# Fitting a nanobody to the surface of ribonuclease VapC

The surface that the nanobody covered on its target, the bacterial ribonuclease VapC, was formed by helices and their adjoining loops. It offered a hydrophobic patch, several acidic side chains and exposed backbone groups available for hydrogen bonding. All structures and binding outcomes here were predicted by computation, not measured in an experiment.

Target sequence: MIALDTSSLISYMAGDEGADVEAVDLALEHKQGVLPPIVLAEMLSDPRLPASVADLLRELPLLPLHDGFWERSGLLRARLIRQGRKAPLADSLIAQTCIDNDVPLITRDTDFRPFERLGGLRLAP

Starting nanobody sequence: EVQLVESGGGLVQAGGSLRLFCAASGFTVSGYTMSWLRQAPGKRREWVALILRAGIPLYADSVKDRFTISRDNAKNTVSLQMNSLKPEDTAIYFCARGKYPLLALGGGGDVYWGQGTQVTVSS

In silico complex, binder last:
């Protein structure tokens, strides 16, 4: 199973090129793509989102949030801040969701690099 | 060289059907997100339908359940079956490689366009 971030999912649907788009394509083809719940919320936040896109997103499995998730997310964010990194709250929640479920994240957003280096997030490819 | 050539447009009565074709050369359609867009006179170009590389079709709300996008990998073509046509479907229809449907979330890299085919729906 492999988690899809908003940035790579948008780029995939737009037909952009990149290793992340190739990974999204394979994940969807093999039915291995999953969503952090925050990513679903971000995508559905567009009031113009076509119903067919919303239907596709709703068919993807959501990663569960585990006991202690909220505290671990805050502590992960604090670790990054202590090291002088910007650690947006939404990114911290996405990263912790992937860590707790032991799944890699497909993203083209470089803001996730500190979470890989300092937080145990696995990025794909 | 990447080329896209649309065909199949014409004049049709409201409630009628029409099938558009897009012949692609210079690349394989199965390797890309392929889409149909349209532009009515005096309006911005709008997304109509796309088919993901994985073969999943997505549609604008205005055409969902009336239009069907498909591709034929053997002929290297993409088609748009348009049923239950309405006068507001009158537009120039463009085939494109790479087009996002989402306006507020960003996206939208380079897009290759065809010349377009006119669809006119009379009332």
């Amino acid at each position: 199973m492999i988690a899809l971030d908003t940035s790579s999912l948008i780029s995939y649907m737009a037909g952009d090129e990149g290793a992340d788009v190739e990974a999204v394509d394979l994940a969807l083809e093999h039915k291995q793509g999953v969503l952090p719940p925050i990513v679903l919320a971000e995508m559905l936040s567009d009031p113009r989102l076509p119903a067919s896109v919303a239907d596709l997103l709703r068919e993807l499995p959501l990663l569960p949030l585990h006991d202690g998730f909220w505290e671990r997310s805050g502590l992960l964010r604090a670790r990054l801040i202590r090291q002088g990194r910007k650690a947006p709250l939404a990114d911290s929640l996405i990263a912790q969701t992937c860590i707790d479920n032991d799944v890699p994240l497909i993203t083209r957003d470089t803001d996730f690099r500190p979470f890989e280096r300092l937080g145990g997030l696995r990025l794909a490819p | 060289e990447v080329q896209l050539v649309e065909s199949g447009g014409g004049l049709v009565q409201a409630g009628g059907s029409l099938r558009l074709f897009c012949a692609a050369s210079g690349f394989t359609v199965s390797g890309y997100t392929m889409s149909w867009l349209r532009q009515a006179p005096g309006k911005r170009r709008e997304w109509v339908a796309l088919i993901l590389r994985a073969g999943i079709p997505l549609y604008a709300d205005s055409v969902k359940d009336r239009f069907t996008i498909s591709r034929d990998n053997a002929k290297n073509t993409v088609s748009l079956q348009m049923n239950s046509l309405k006068p507001e479907d009158t537009a120039i229809y463009f085939c494109a490689r790479g087009k996002y449907p989402l306006l507020a979330l960003g996206g939208g890299g380079d897009v290759y366009w065809g010349q377009g085919t006119q669809v006119t729906v009379s009332s």

Residues are numbered sequentially along each chain, not by an antibody scheme, and belong to the nanobody unless assigned to the target.

In the starting model, Leu52, Ile56 and Leu58 of the CDR2 loop covered target Tyr12, Met13, Ser52, Val53 and Leu56, while Arg53 formed salt bridges with target Glu22 and Asp25. Framework residues met the target around its Pro50, and the CDR3 loop reached target Ile10, Met13, Ala14, Asp16 and Asp46. Each variant was made from the best design so far, called the parent, and compared with it.

## CDR3 and the hydrophobic patch

Relative to the starting design, Tyr100 to Leu was predicted to bind far worse. Tyr100 had made no stable contact with the target, yet the variant could not be placed on it with confidence, so the contacts offered no explanation. The parent was kept.

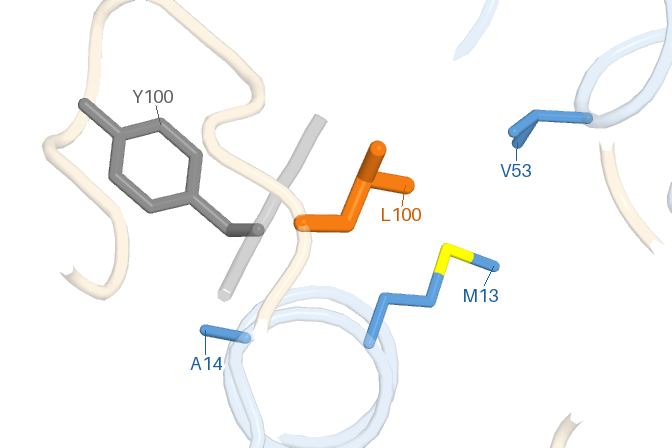
Tyr100 to Leu is shown with the old side chain in gray, the new one in orange, and target Met13, Ala14 and Val53 in blue. These views use one predicted model apiece and draw its polar contacts as dashes; the text goes by what most predictions agree on, which may be fewer bonds.

Leu103 to Phe and Gly107 to Ser were examined together, and they enhanced predicted binding. Leu103 had only grazed target Asp46, whereas Phe103 lay against target Leu49 and Pro50, nonpolar partners suited to an aromatic ring. Position 107 stayed peripheral, trading a light touch on target Ile10 for others on target Ala14 and Asp16. The whole nanobody shifted: Arg53 gained a salt bridge to target Glu29, Ala54 met target Leu28 and Glu29, and Lys99 lost its backbone hydrogen bond to target Ala14. Neither substitution was tested alone, and both entered the new parent.

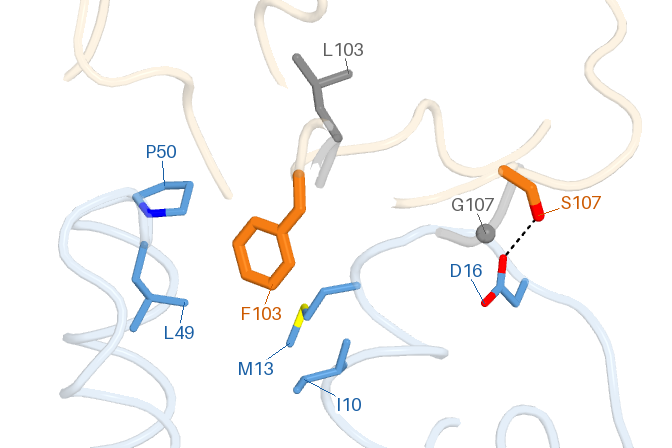
Leu103 to Phe and Gly107 to Ser are shown near target Ile10, Met13, Asp16, Leu49 and Pro50, with the earlier nanobody superimposed on the new pose.

The Tyr100 to Leu variant of this parent was predicted to bind worse. Leucine packed against target Met13, which tyrosine had only brushed, but Leu102 lost its own contact there and Lys99 left target Tyr12. The new contact apparently came at the expense of its neighbors, and the substitution was dropped.

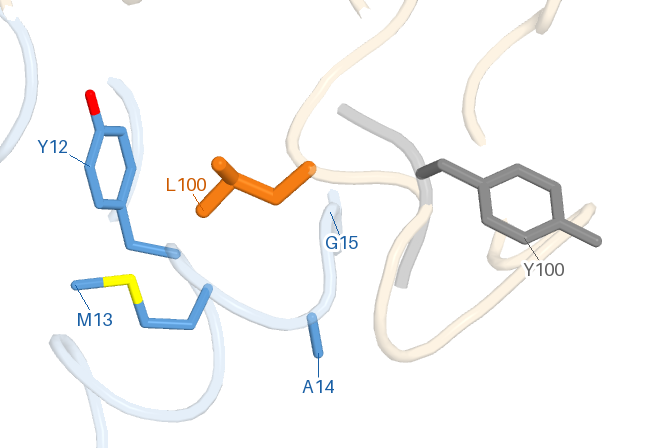
Tyr100 to Leu is shown beside target Tyr12, Met13, Ala14 and Gly15.

## CDR1 and the edge of CDR3

Compared with the parent, Gly31 to Asp with Ser107 to Gly gave much poorer predicted binding. Gly31 in CDR1 had lacked a lasting contact, and Ser107 had only skimmed target Ala14 and Asp16, yet no reliable pose emerged. The contacts did not explain this result, and neither substitution was kept.

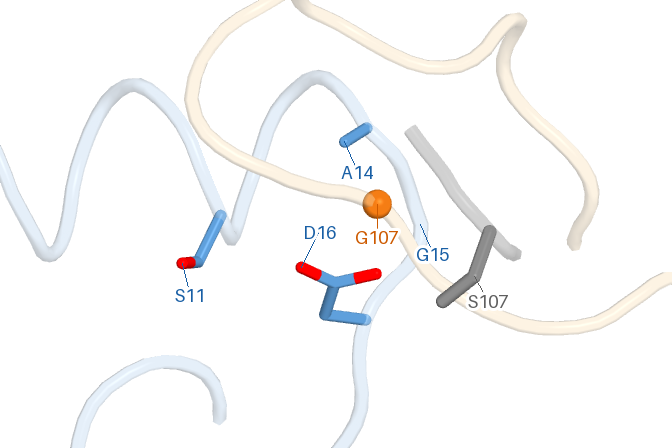
Ser107 to Gly is shown near target Ser11, Ala14, Gly15 and Asp16, with the variant superimposed on the parent's pose.

Lys99 to Ala and Gly108 to Thr were examined next, and they greatly diminished predicted binding. In the parent, Lys99 rested on target Tyr12 and Gly15, and Gly108 shared a backbone hydrogen bond with target Ala14. The variant had no convincing placement and was discarded. Alanine may have been too short to preserve the packing, or threonine may have resisted a backbone shape open to glycine.

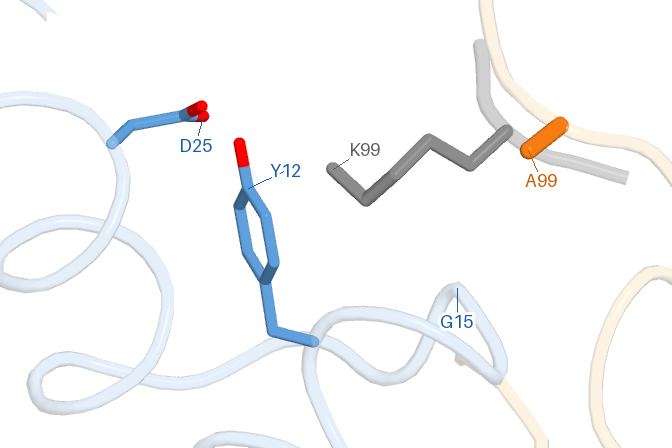
Lys99 to Ala is shown near target Tyr12, Gly15 and Asp25, with the variant superimposed on the parent's pose.

## CDR2 against the target helices

The variant carrying Leu58 to Asp and Ser107 to Asn was predicted to bind far worse. Its position on the target was uncertain, and the parent stood. Leu58 had nestled against target Ser52, Val53 and Leu56, a largely nonpolar site where burying a carboxylate should be costly. The change at the lightly engaged Ser107 could also have contributed.

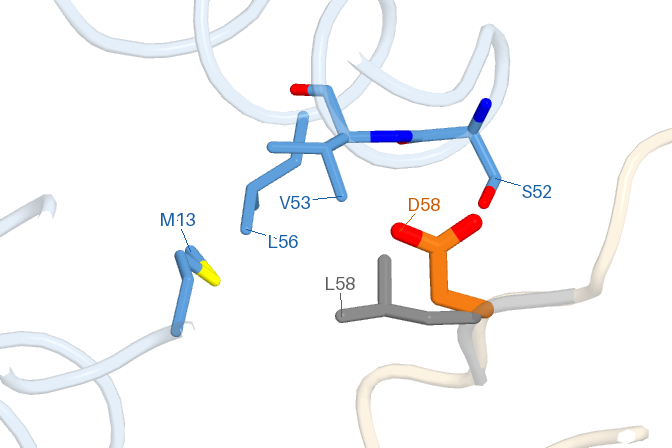
Leu58 to Asp is shown among target Met13, Ser52, Val53 and Leu56, with the variant superimposed on the parent's pose.

Against the same parent, Arg53 to Ser with Ser107 to His was computed to bind much more weakly. Arg53 had lain against target Asp25 and paired with target Glu29, and serine lacked both its reach and its charge. The variant found no dependable pose and was set aside. Because every variant that replaced Ser107 fared this way, the loss could not be assigned to the arginine alone.

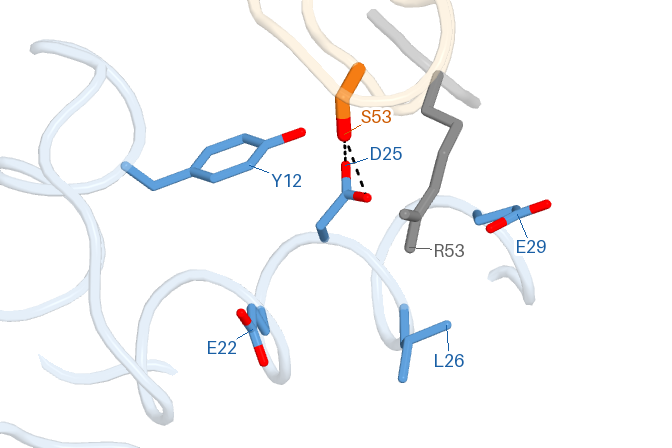
Arg53 to Ser is shown with target Tyr12, Glu22, Asp25, Leu26 and Glu29.

## The target backbone from Tyr12 to Ala14

Thr33 to Asn was examined together with Tyr100 to Leu, and the pair enhanced predicted binding. Thr33 had made no persistent contact, but Asn33 hydrogen bonded to the backbone of target Tyr12. Leu100 replaced tyrosine's light touch on target Met13 with a backbone hydrogen bond to target Ala14. CDR2 gained contacts with target Tyr12, Met13 and Leu28 while releasing target Glu29, and Lys99 left target Tyr12. This variant became the parent.

Leu100 alone had been unfavorable in the same background, so Asn33 made the difference, at least in leucine's presence. Its amide may have anchored the nanobody where Leu100 could meet the target backbone.

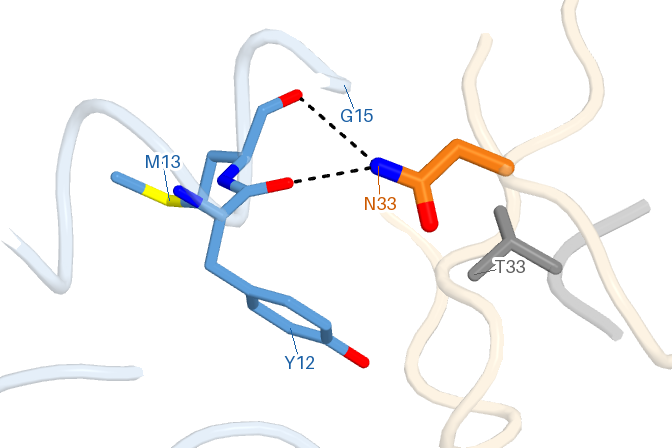
Thr33 to Asn is shown beside target Tyr12, Met13 and Gly15.

## CDR3 near target Ile10 and Asp46

The variant carrying Leu105 to Tyr and Gly108 to Glu was predicted to bind better. Neither position had held a stable contact in the current parent. Tyr105 packed against target Ile10 and hydrogen bonded to target Asp46, a mixed site suited to a ring bearing a hydroxyl. Glu108 remained unengaged, although an indirect contribution could not be excluded. Both were carried forward.

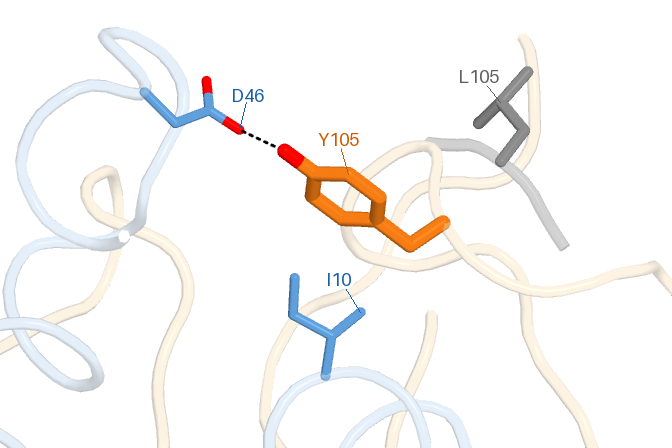
Leu105 to Tyr is shown with target Ile10 and Asp46, with the earlier nanobody superimposed on the new pose.

## CDR2 and the acidic helix

Relative to this parent, Ala54 to Ile was predicted to bind far worse. The backbone of Ala54 had hydrogen bonded to target Tyr12 and Asp25, whereas isoleucine leaned on target Leu28 and Glu29. Arg53 exchanged target Glu22 for Glu29, Asn33 lost its bond to target Tyr12, and Leu52 left target Met13. The branched side chain probably displaced the loop, a cost that new Lys99 contacts with target Gly15 and Glu17 did not repay. Alanine was retained.

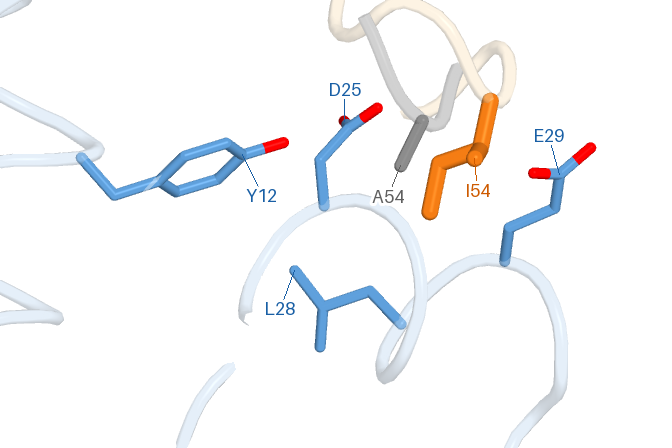
Ala54 to Ile is shown among target Tyr12, Asp25, Leu28 and Glu29.

Arg53 to Asn and Leu100 to Trp were then examined, and they sharply diminished predicted binding. Asn53 still touched target Asp25, but a hydrogen bond replaced the salt bridges to target Glu22 and Asp25. Trp100 lost the backbone bond to target Ala14 and found no other partner, while Leu52 and Leu58 withdrew from target Met13. Lost charge, added bulk or both could have been responsible, and the parent was kept.

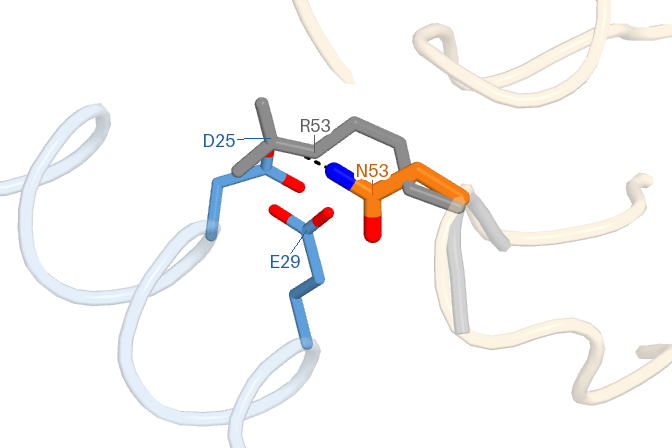
Arg53 to Asn is shown beside target Asp25 and Glu29, with the earlier nanobody superimposed on the new pose.

## Target Met13 and the loop from Asp46 to Pro50

The Phe103 to Trp variant was predicted to bind far better. Tryptophan preserved phenylalanine's contacts with target Met13, Pro50 and Val53, added target Leu49, and formed a backbone hydrogen bond with target Arg48. Tyr105 also came to rest against that arginine. As the only substitution, Trp103 accounted for the gain, probably because its larger ring covered the hydrophobic patch more fully. This variant became the parent.

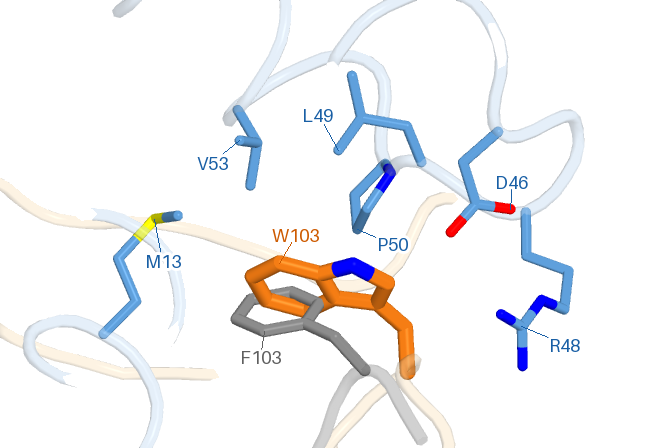
Phe103 to Trp is shown among target Met13, Asp46, Arg48, Leu49, Pro50 and Val53.

Compared with that parent, Lys99 to Ile with Ala104 to Ser gave much weaker predicted binding. Lys99 had packed against target Asp16 and formed a salt bridge with it, whereas isoleucine merely grazed target Met13 and Ala14. Ser104 lost alanine's faint contact with target Arg48. The hydrogen bonds from Asn33 to target Met13 and from Leu100 to target Ala14 disappeared, as did Leu58's packing on target Met13. Loss of the charge pair was a plausible but unisolated cause, and both substitutions were rejected.

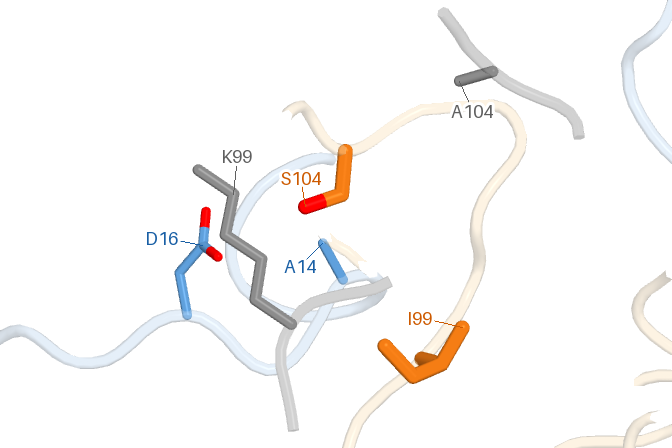
Lys99 to Ile and Ala104 to Ser are shown with target Ala14 and Asp16, with the earlier nanobody superimposed on the new pose.

Leu52 to Met was examined with Tyr105 to Trp, and the pair greatly diminished predicted binding. Met52 kept leucine's contact with target Tyr12 but not with target Met13. Trp105 lay against target Ile10 instead of Arg48, and Trp103 lost its backbone bond to that arginine. Although chemically conservative, one or both changes seemed to spoil the fit, and neither was kept.

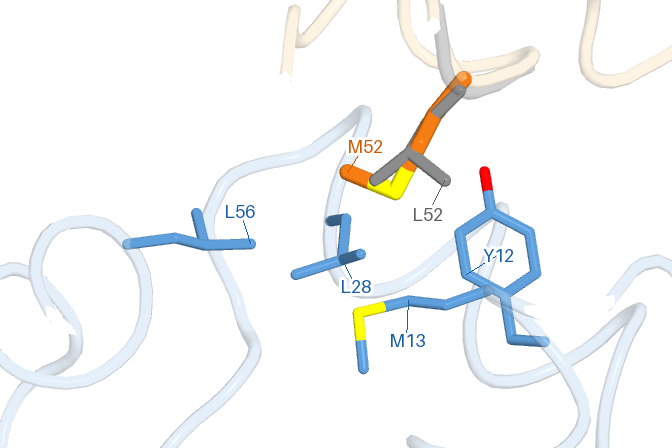
Leu52 to Met is shown among target Tyr12, Met13, Leu28 and Leu56.

The variant carrying Leu102 to Val and Ala104 to Gln was predicted to bind about as well as the parent. Both original residues had been only lightly engaged. Val102 packed against target Met13 and Ala14, while Gln104 met target Asp46 and Arg48 and hydrogen bonded to the former. However, Trp103 traded its bond to target Arg48 for one to target Asp46, and Tyr105 moved from target Arg48 to Ile10. Gains and losses apparently balanced, and the parent was retained.

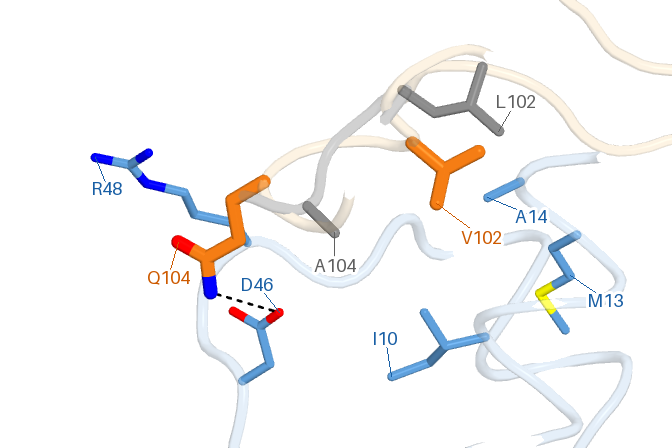
Leu102 to Val and Ala104 to Gln are shown with target Ile10, Met13, Ala14, Asp46 and Arg48.

## The interface as a whole

The best design was the variant that introduced Trp103. It differed from the start by Thr33 to Asn, Tyr100 to Leu, Leu103 to Trp, Leu105 to Tyr, Gly107 to Ser and Gly108 to Glu. Its interface was modelled with confidence, and its predicted binding was far better than that of the starting nanobody.

Final nanobody sequence: EVQLVESGGGLVQAGGSLRLFCAASGFTVSGYNMSWLRQAPGKRREWVALILRAGIPLYADSVKDRFTISRDNAKNTVSLQMNSLKPEDTAIYFCARGKLPLWAYGSEGDVYWGQGTQVTVSS

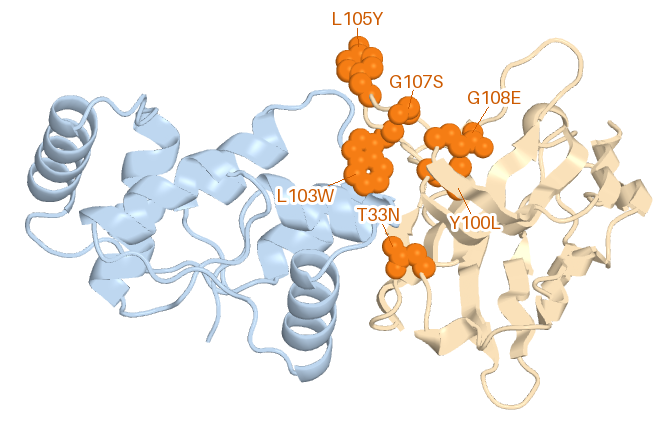
The final complex is shown with the target in pale blue, the nanobody in pale orange, and the side chains that differ from the start as orange spheres.

The predictions favored a binder that covered the target's hydrophobic patch with a large aromatic residue at 103 and aliphatic residues at 52, 56 and 58. They favored positive charges opposite the acidic border, with Arg53 facing target Glu22 and Asp25 and Lys99 facing target Asp16. The amide of Asn33 and the backbone of Leu100 together held the target backbone from Tyr12 to Ala14, and Tyr105 rested on target Arg48. Trp47, Tyr59, Asp61 and Lys64 contacted the target from Pro50 to Asp55 but, like Ile56, were never varied.

The predictions most clearly disfavored a bulky isoleucine at 54, and Leu100 without Asn33. Less certainly, because the substitutions came in pairs, they disfavored placing an acid at 58, removing the charge at 53 or 99, and replacing Ser107. Added contacts tended to help only when the existing packing and backbone hydrogen bonds largely survived.